Mutational analysis of a minibinder designed against an Alcaligenaceae cytochrome c

The target was a cytochrome c from Alcaligenaceae, possibly a single domain of the full protein. Its site combined a largely nonpolar helical surface with an adjoining loop. The structures and binding effects described here were computed, and none was measured.

Target sequence: MRKFGTLALAGALLAGLSLPGHAQFRDPQAAVKYRASTMVLLGAHFGRLAPVARKEAPFEQAAVQANVDVVKMLADLPWAAYAPGYEGGEARGDVWTNRDGFRKATEGFQAAVRQLDDAAQAGDFDAFRVAFGKVGQSCKACHDAFRVKK

Starting binder sequence: SREELEELFANFTKEELKLFRTILEVMLENAEAGEFDVSPERREEMIAQLEEAIDIIDDYIEKMDEEEQ

Backbone model:
């Protein structure tokens, strides 16, 4: 039995965090801590896939899927912490002044992550490499536009 | 469930467990403060699930600390 489907239960709890503008976090500092921790964890598990995508490590489907499942779980978590009122941390003000742009960036990232998961589940190494590249591009695009410093 | 969390956490490093613990701790604080838009029954369930997950993470971290790096 794949436990990642039921860590989607913990992720489903987290996905219910959509806020009508604020209130899911006690204060802006809590929101900053939450989203920063999520981003570091997401980067760690996505980064483990890079040697595989570069053909420097073997494409072992189970191991790849384990990291992809974590990336997929985390892909939905940080965005509630960017609601209006939670300015701060390494997030540029553009996150709040350009809500449509931020939303498109996060949706693009989430779509790329779903493509990565599809490829990993299929055991399709070529599709995995394409999707890995798209996720990486979406990370960079969002960071260039919305993160202080590159 | 507990078994599913334990299976996931077995694949985490100690630092990743600490990061995930931080995420869950913030969510627990929000749930205890009534910050989620959910029924009281749902909130109690969330609190219990978050507390259990944090306990499991703490057990794993303690075991890793005992093993010495």

The 69-residue binder had three helices. Its second helix lay along target Tyr34, Ser37, Leu41, His45 and Arg48 and reached the target loop around Gln24. A script chose the mutations, all in the binder. Each mutant was made from and compared with the parent, the best design up to that point, which was kept unless a replacement is stated.

1. According to the prediction, Glu16Thr with Val26Thr made the binder worse at holding the target. In the second helix, Glu16 had formed a hydrogen bond with target His45 and a salt bridge with Arg48, while Val26 had rested against target Phe25 and Tyr34. The mutant could not be placed reliably. Threonine lacks the reach and charge of glutamate and is more polar than valine, so either change could have been responsible.

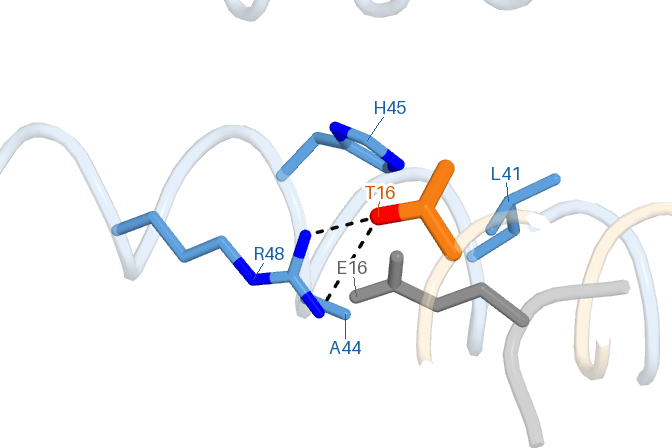
Glu16Thr near target Leu41, His45 and Arg48, with the old side chain gray, the new one orange and target residues blue. Dashes in these pictures mark polar contacts in a single prediction; a bond that most other predictions lack is treated as absent in the text.

2. For Leu5Ala, the computed call was that binding was flat. Leu5, in the first helix, had made no consistent target contact. Ala5 touched target Thr6, and binder Gln49 and Leu50 picked up target Leu9 and Leu13, respectively, without evident benefit.

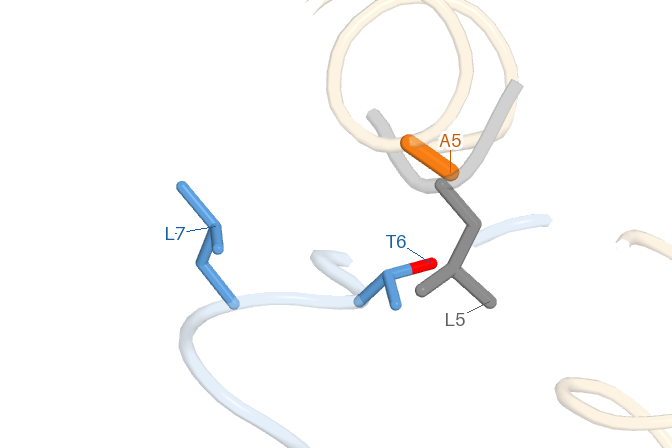
Leu5Ala beside target Thr6 and Leu7.

3. The Asn30Ile mutant was expected to bind the target more avidly than the parent, and replaced it. Asn30, in the second helix, had hydrogen-bonded to the backbone of target Gln24 and Arg26. Ile30 instead packed against target Phe25, while binder Phe36 lost Gln24. Covering an aromatic ring was apparently worth more than hydrogen bonds that water could also supply.

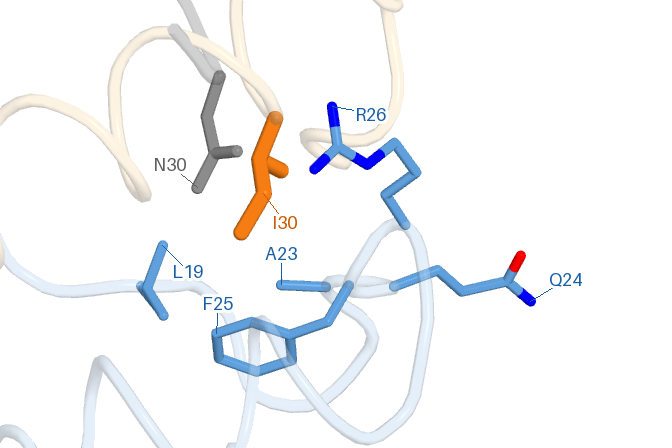
Asn30Ile beside target Gln24, Phe25 and Arg26.

4. With Asn11Leu and Ile30Val, the predicted affinity rose, and this mutant became the parent. Asn11, in the first helix, had only grazed target Arg48 and Ala66; Leu11 packed against Ala66 and made a backbone hydrogen bond to Arg48. Val30 kept target Phe25 and added target Leu19 and Gln24. Better nonpolar fit at either position could explain the gain.

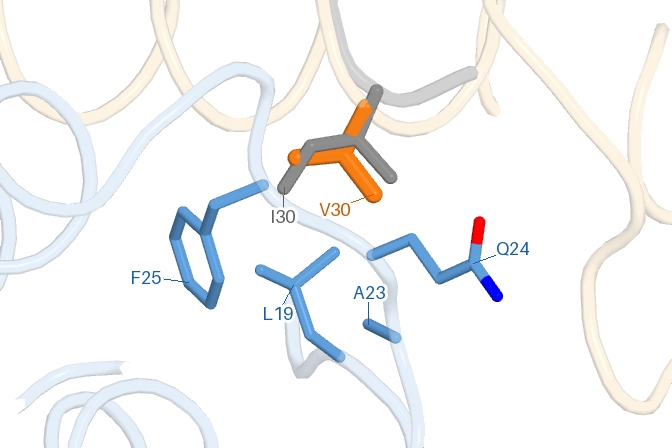
Ile30Val beside target Leu19, Gln24 and Phe25.

5. The expectation for Ser1Asp was that it left binding unchanged. Neither residue held a lasting contact with the target, so the added charge at the binder's N-terminus presumably faced solvent.

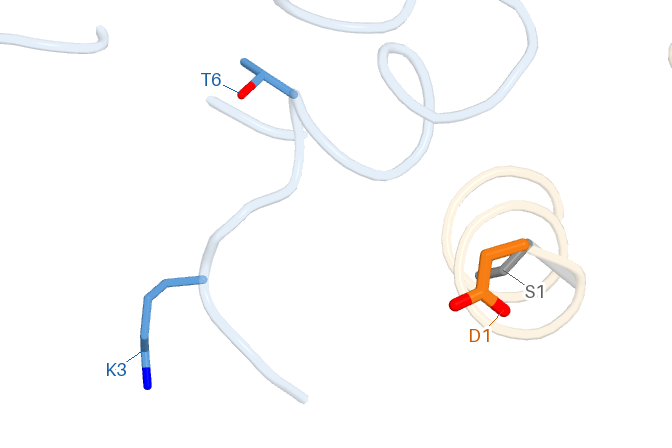
Ser1Asp with target Lys3 and Thr6.

6. The Glu16Lys/Leu19Gly variant was predicted to bind far worse, and no dependable binding arrangement emerged. Lysine put a positive charge where glutamate had paired with target Arg48. Glycine removed the side chain that had covered target Val40 and Leu41, and it also tends to destabilize helices. Both were plausible liabilities.

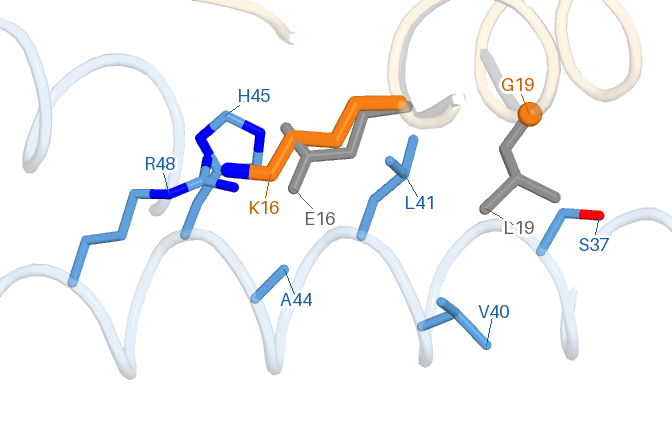
Glu16Lys and Leu19Gly laid onto the parent's pose, near target Val40, Leu41, His45 and Arg48.

7. In the prediction, Met27Trp with Met46Ile made the binder much worse at holding the target. Met27, in the second helix, had fitted among target Leu17, Ser18, Leu19 and Tyr34. Trp27 hydrogen-bonded to Tyr34 but lost Ser18 and Leu19, and binder Val30 lost target Gln24 and Phe25. The rigid ring may have pushed the target loop away, although Ile46, in the third helix and now against target Leu17, could also have contributed.

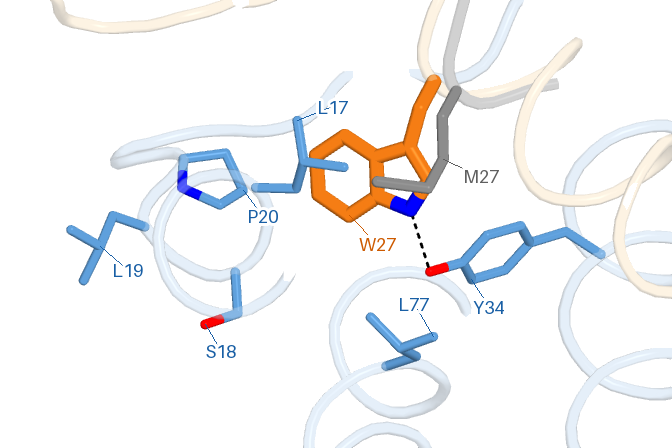
Met27Trp among target Leu17, Ser18, Leu19 and Tyr34.

8. For Glu16Leu with Phe36Tyr, the modelled call was that binding was sharply down. The complex had no trustworthy pose. Leucine could not reproduce the polar bonds of Glu16 to target His45 and Arg48, while tyrosine added a hydroxyl to a binder loop residue that had lain against target Leu19 and Pro20.

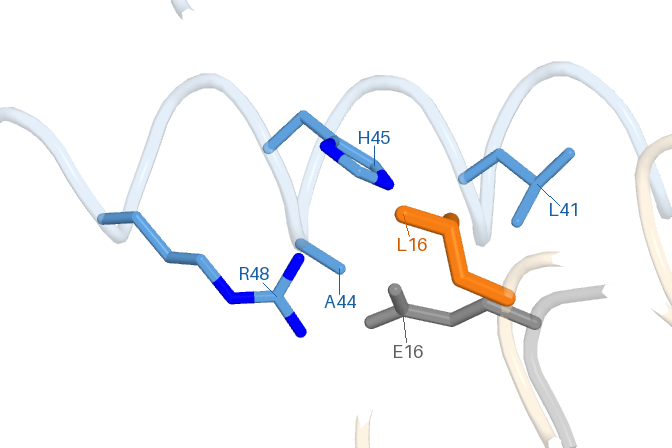
Glu16Leu laid onto the parent's pose, near target His45 and Arg48.

9. The Leu8Met/Ile23Val mutant was expected to bind more avidly than the parent and was carried forward. Leu8, in the first helix, had packed against target Val70 and Met73, which Met8 only brushed. Val23, in the second, retained target Tyr34 and Ser37 but gave up Thr38. Binder Leu19 regained target Ser37, and binder Phe36 reached target Ala23. The smaller valine may have let the helix settle, but the contacts did not clearly explain the gain.

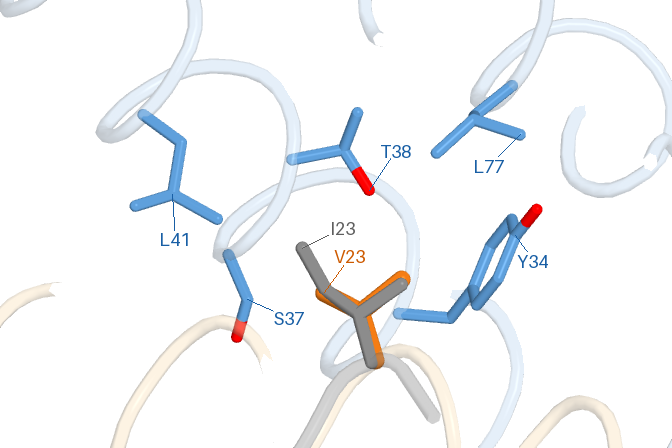
Ile23Val beside target Tyr34, Ser37 and Thr38.

10. With Leu5Ile and Glu16Met, the computed affinity fell steeply, and the binder's position became uncertain. Leu5 had by then been touching target Leu13, and isoleucine was a conservative replacement. The likelier cause was methionine, which approximates glutamate in length but cannot form its salt bridge with target Arg48.

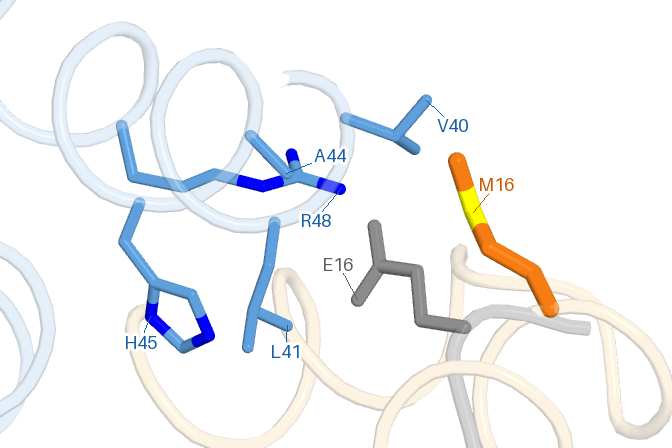
Glu16Met near target Leu41, His45 and Arg48.

11. Leu11Met with Glu16Lys was expected to weaken binding greatly. No reliable complex was obtained. Methionine could in principle have preserved the backbone hydrogen bond of Leu11 and its packing against target Ala66, so suspicion fell mainly on the charge reversal opposite target Arg48.

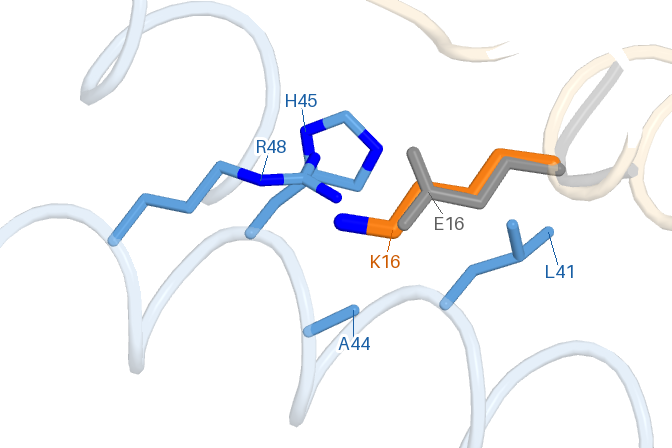
Glu16Lys laid onto the parent's pose, near target His45 and Arg48.

12. The Leu19Asn/Met27Pro variant probably bound far worse, according to a prediction that failed to place it convincingly. Asparagine put a polar group against target Val40 and Leu41. Proline removed the long side chain spanning target Leu17, Tyr34 and Leu77, and may have kinked the second helix.

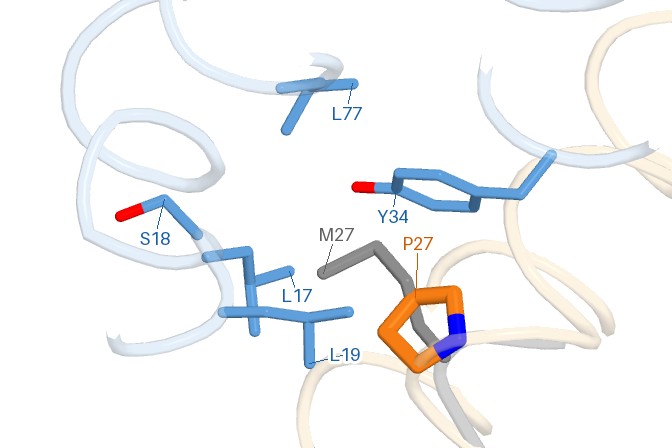
Met27Pro laid onto the parent's pose, near target Leu17, Tyr34 and Leu77.

13. According to the prediction, Glu16Lys with Val26Trp left the binder far less able to hold the target, and without a well-defined pose. The salt bridge to target Arg48 was again impossible, and tryptophan may have been too large for the space valine had occupied against target Phe25 and Tyr34.

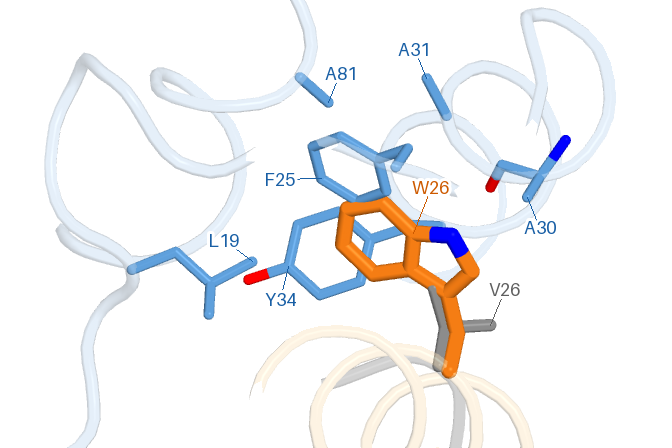
Val26Trp laid onto the parent's pose, near target Phe25 and Tyr34.

14. For Met46Leu, the predicted call was essentially level binding. Leu46 lost the contact Met46 had made with target Leu17, while binder Met8 packed more firmly against target Met73. The third-helix contact was apparently dispensable or compensated.

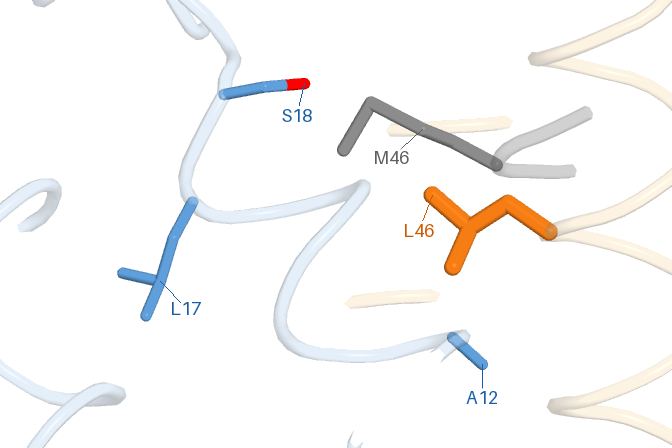
Met46Leu near target Leu17 and Ser18.

15. The Ser1Arg/Met27Phe mutant was expected to bind less avidly than the parent. Position 1 remained clear of the target. Phe27 kept target Leu17 and Tyr34 but lost Ser18, Leu19 and Leu77, and binder Phe36 lost target Ala23. As with tryptophan, a ring seemed to fit this recess less well than flexible methionine.

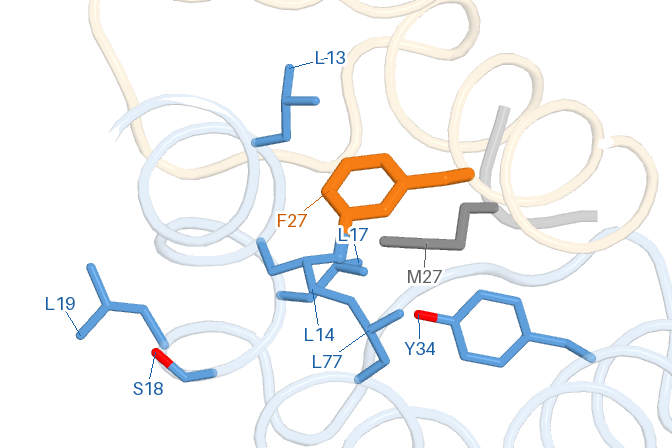
Met27Phe among target Leu17, Ser18, Leu19, Tyr34 and Leu77.

16. With Glu16Tyr and Phe36His, the modelled affinity dropped severely, and no credible pose remained. Tyrosine offered bulk but no negative charge to target Arg48. Histidine was more polar than the phenylalanine that had covered target Leu19, Pro20 and Ala23. Their effects could not be separated.

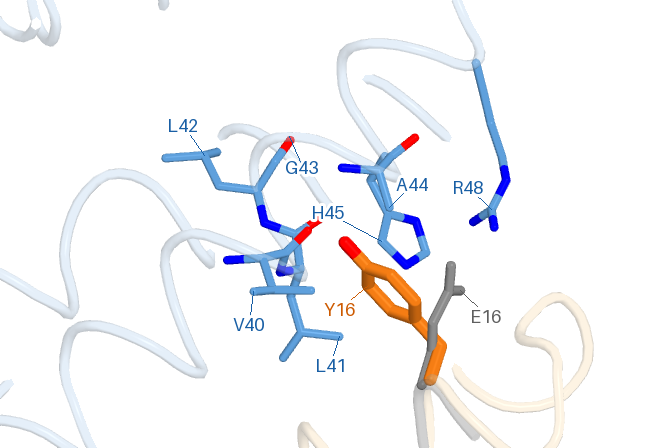
Glu16Tyr laid onto the parent's pose, near target Leu41, His45 and Arg48.

17. The expectation was that Phe12Val with Glu29Val weakened binding drastically. The binding geometry was unresolved. Phe12, in the loop between the first two helices, had bridged target Leu41, His45 and Val70, a span probably too wide for valine. The second mutation removed the acid that had paired with target Arg26.

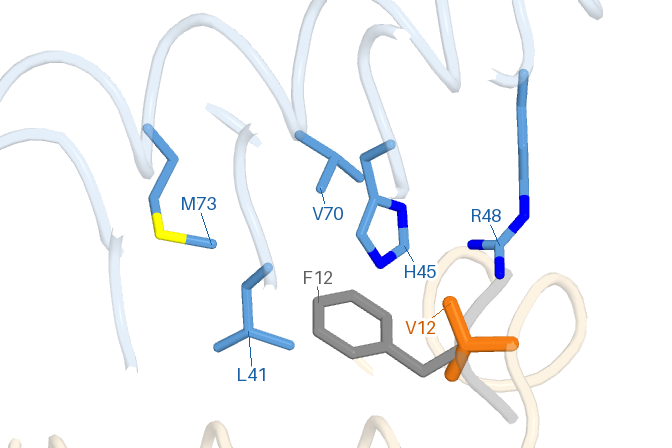
Phe12Val laid onto the parent's pose, near target Leu41, His45 and Val70.

18. The Glu4Arg/Val38Met variant was predicted to bind better and became the parent. In the first helix, Arg4 lay against target Leu13, whereas Glu4 had touched Ala10. In the binder's second loop, Met38 reached target Pro20, where valine had made no stable contact. Both longer side chains plausibly extended the nonpolar packing, and neither could be credited alone.

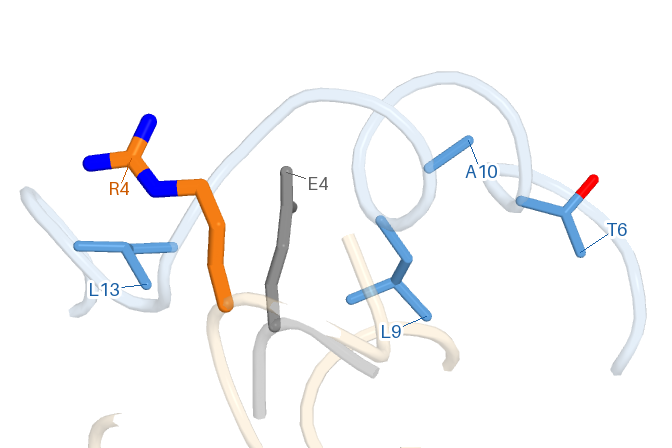
Glu4Arg near target Ala10 and Leu13.

19. In the prediction, Val30Ile with Asp37Gly made the binder neither better nor worse at holding the target. Ile30 kept target Gln24 and Phe25 but lost target Leu19. Gly37 only skimmed target His22, against which Asp37 had rested, and binder Leu5 and Phe20 lost target Leu14. These contacts seemed to matter little, unless the two mutations offset each other.

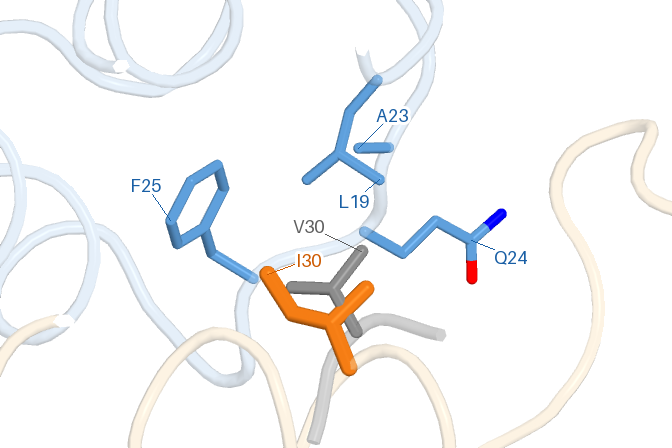
Val30Ile beside target Leu19, Gln24 and Phe25.

The best design was mutant 18, which carried Glu4Arg, Leu8Met, Asn11Leu, Ile23Val, Asn30Val and Val38Met. It was predicted to bind far better than the starting binder, through a confidently modelled interface.

Final binder sequence: SRERLEEMFALFTKEELKLFRTVLEVMLEVAEAGEFDMSPERREEMIAQLEEAIDIIDDYIEKMDEEEQ

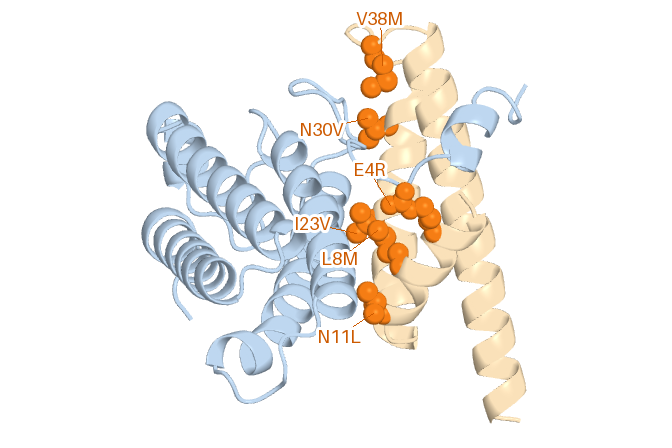
The final complex, with the target pale blue, the binder pale orange and side chains that differ from the start as orange spheres.

The predictions favored a broad nonpolar interface with an acidic anchor, binder Glu16, facing target His45 and Arg48. Every mutant lacking it fared worse, although each also carried a second mutation. Around the anchor, the favored design placed binder Phe12, Leu19 and Phe20 over target Leu41 and its neighbors, and binder Leu11 against target Ala66. Along target Tyr34 and Phe25, it used compact aliphatic residues at binder positions 23, 26 and 30, with flexible methionine at 27. Nonpolar character at position 30 was the only gain isolated by a single mutation, while long side chains at 4 and 38 helped as a pair. Position 1 tolerated aspartate, and position 46 leucine. The predictions argued against replacing Glu16 or putting aromatic rings at 27 and, less directly, against shrinking Phe12 or introducing glycine, proline or polar residues into the second helix's nonpolar face.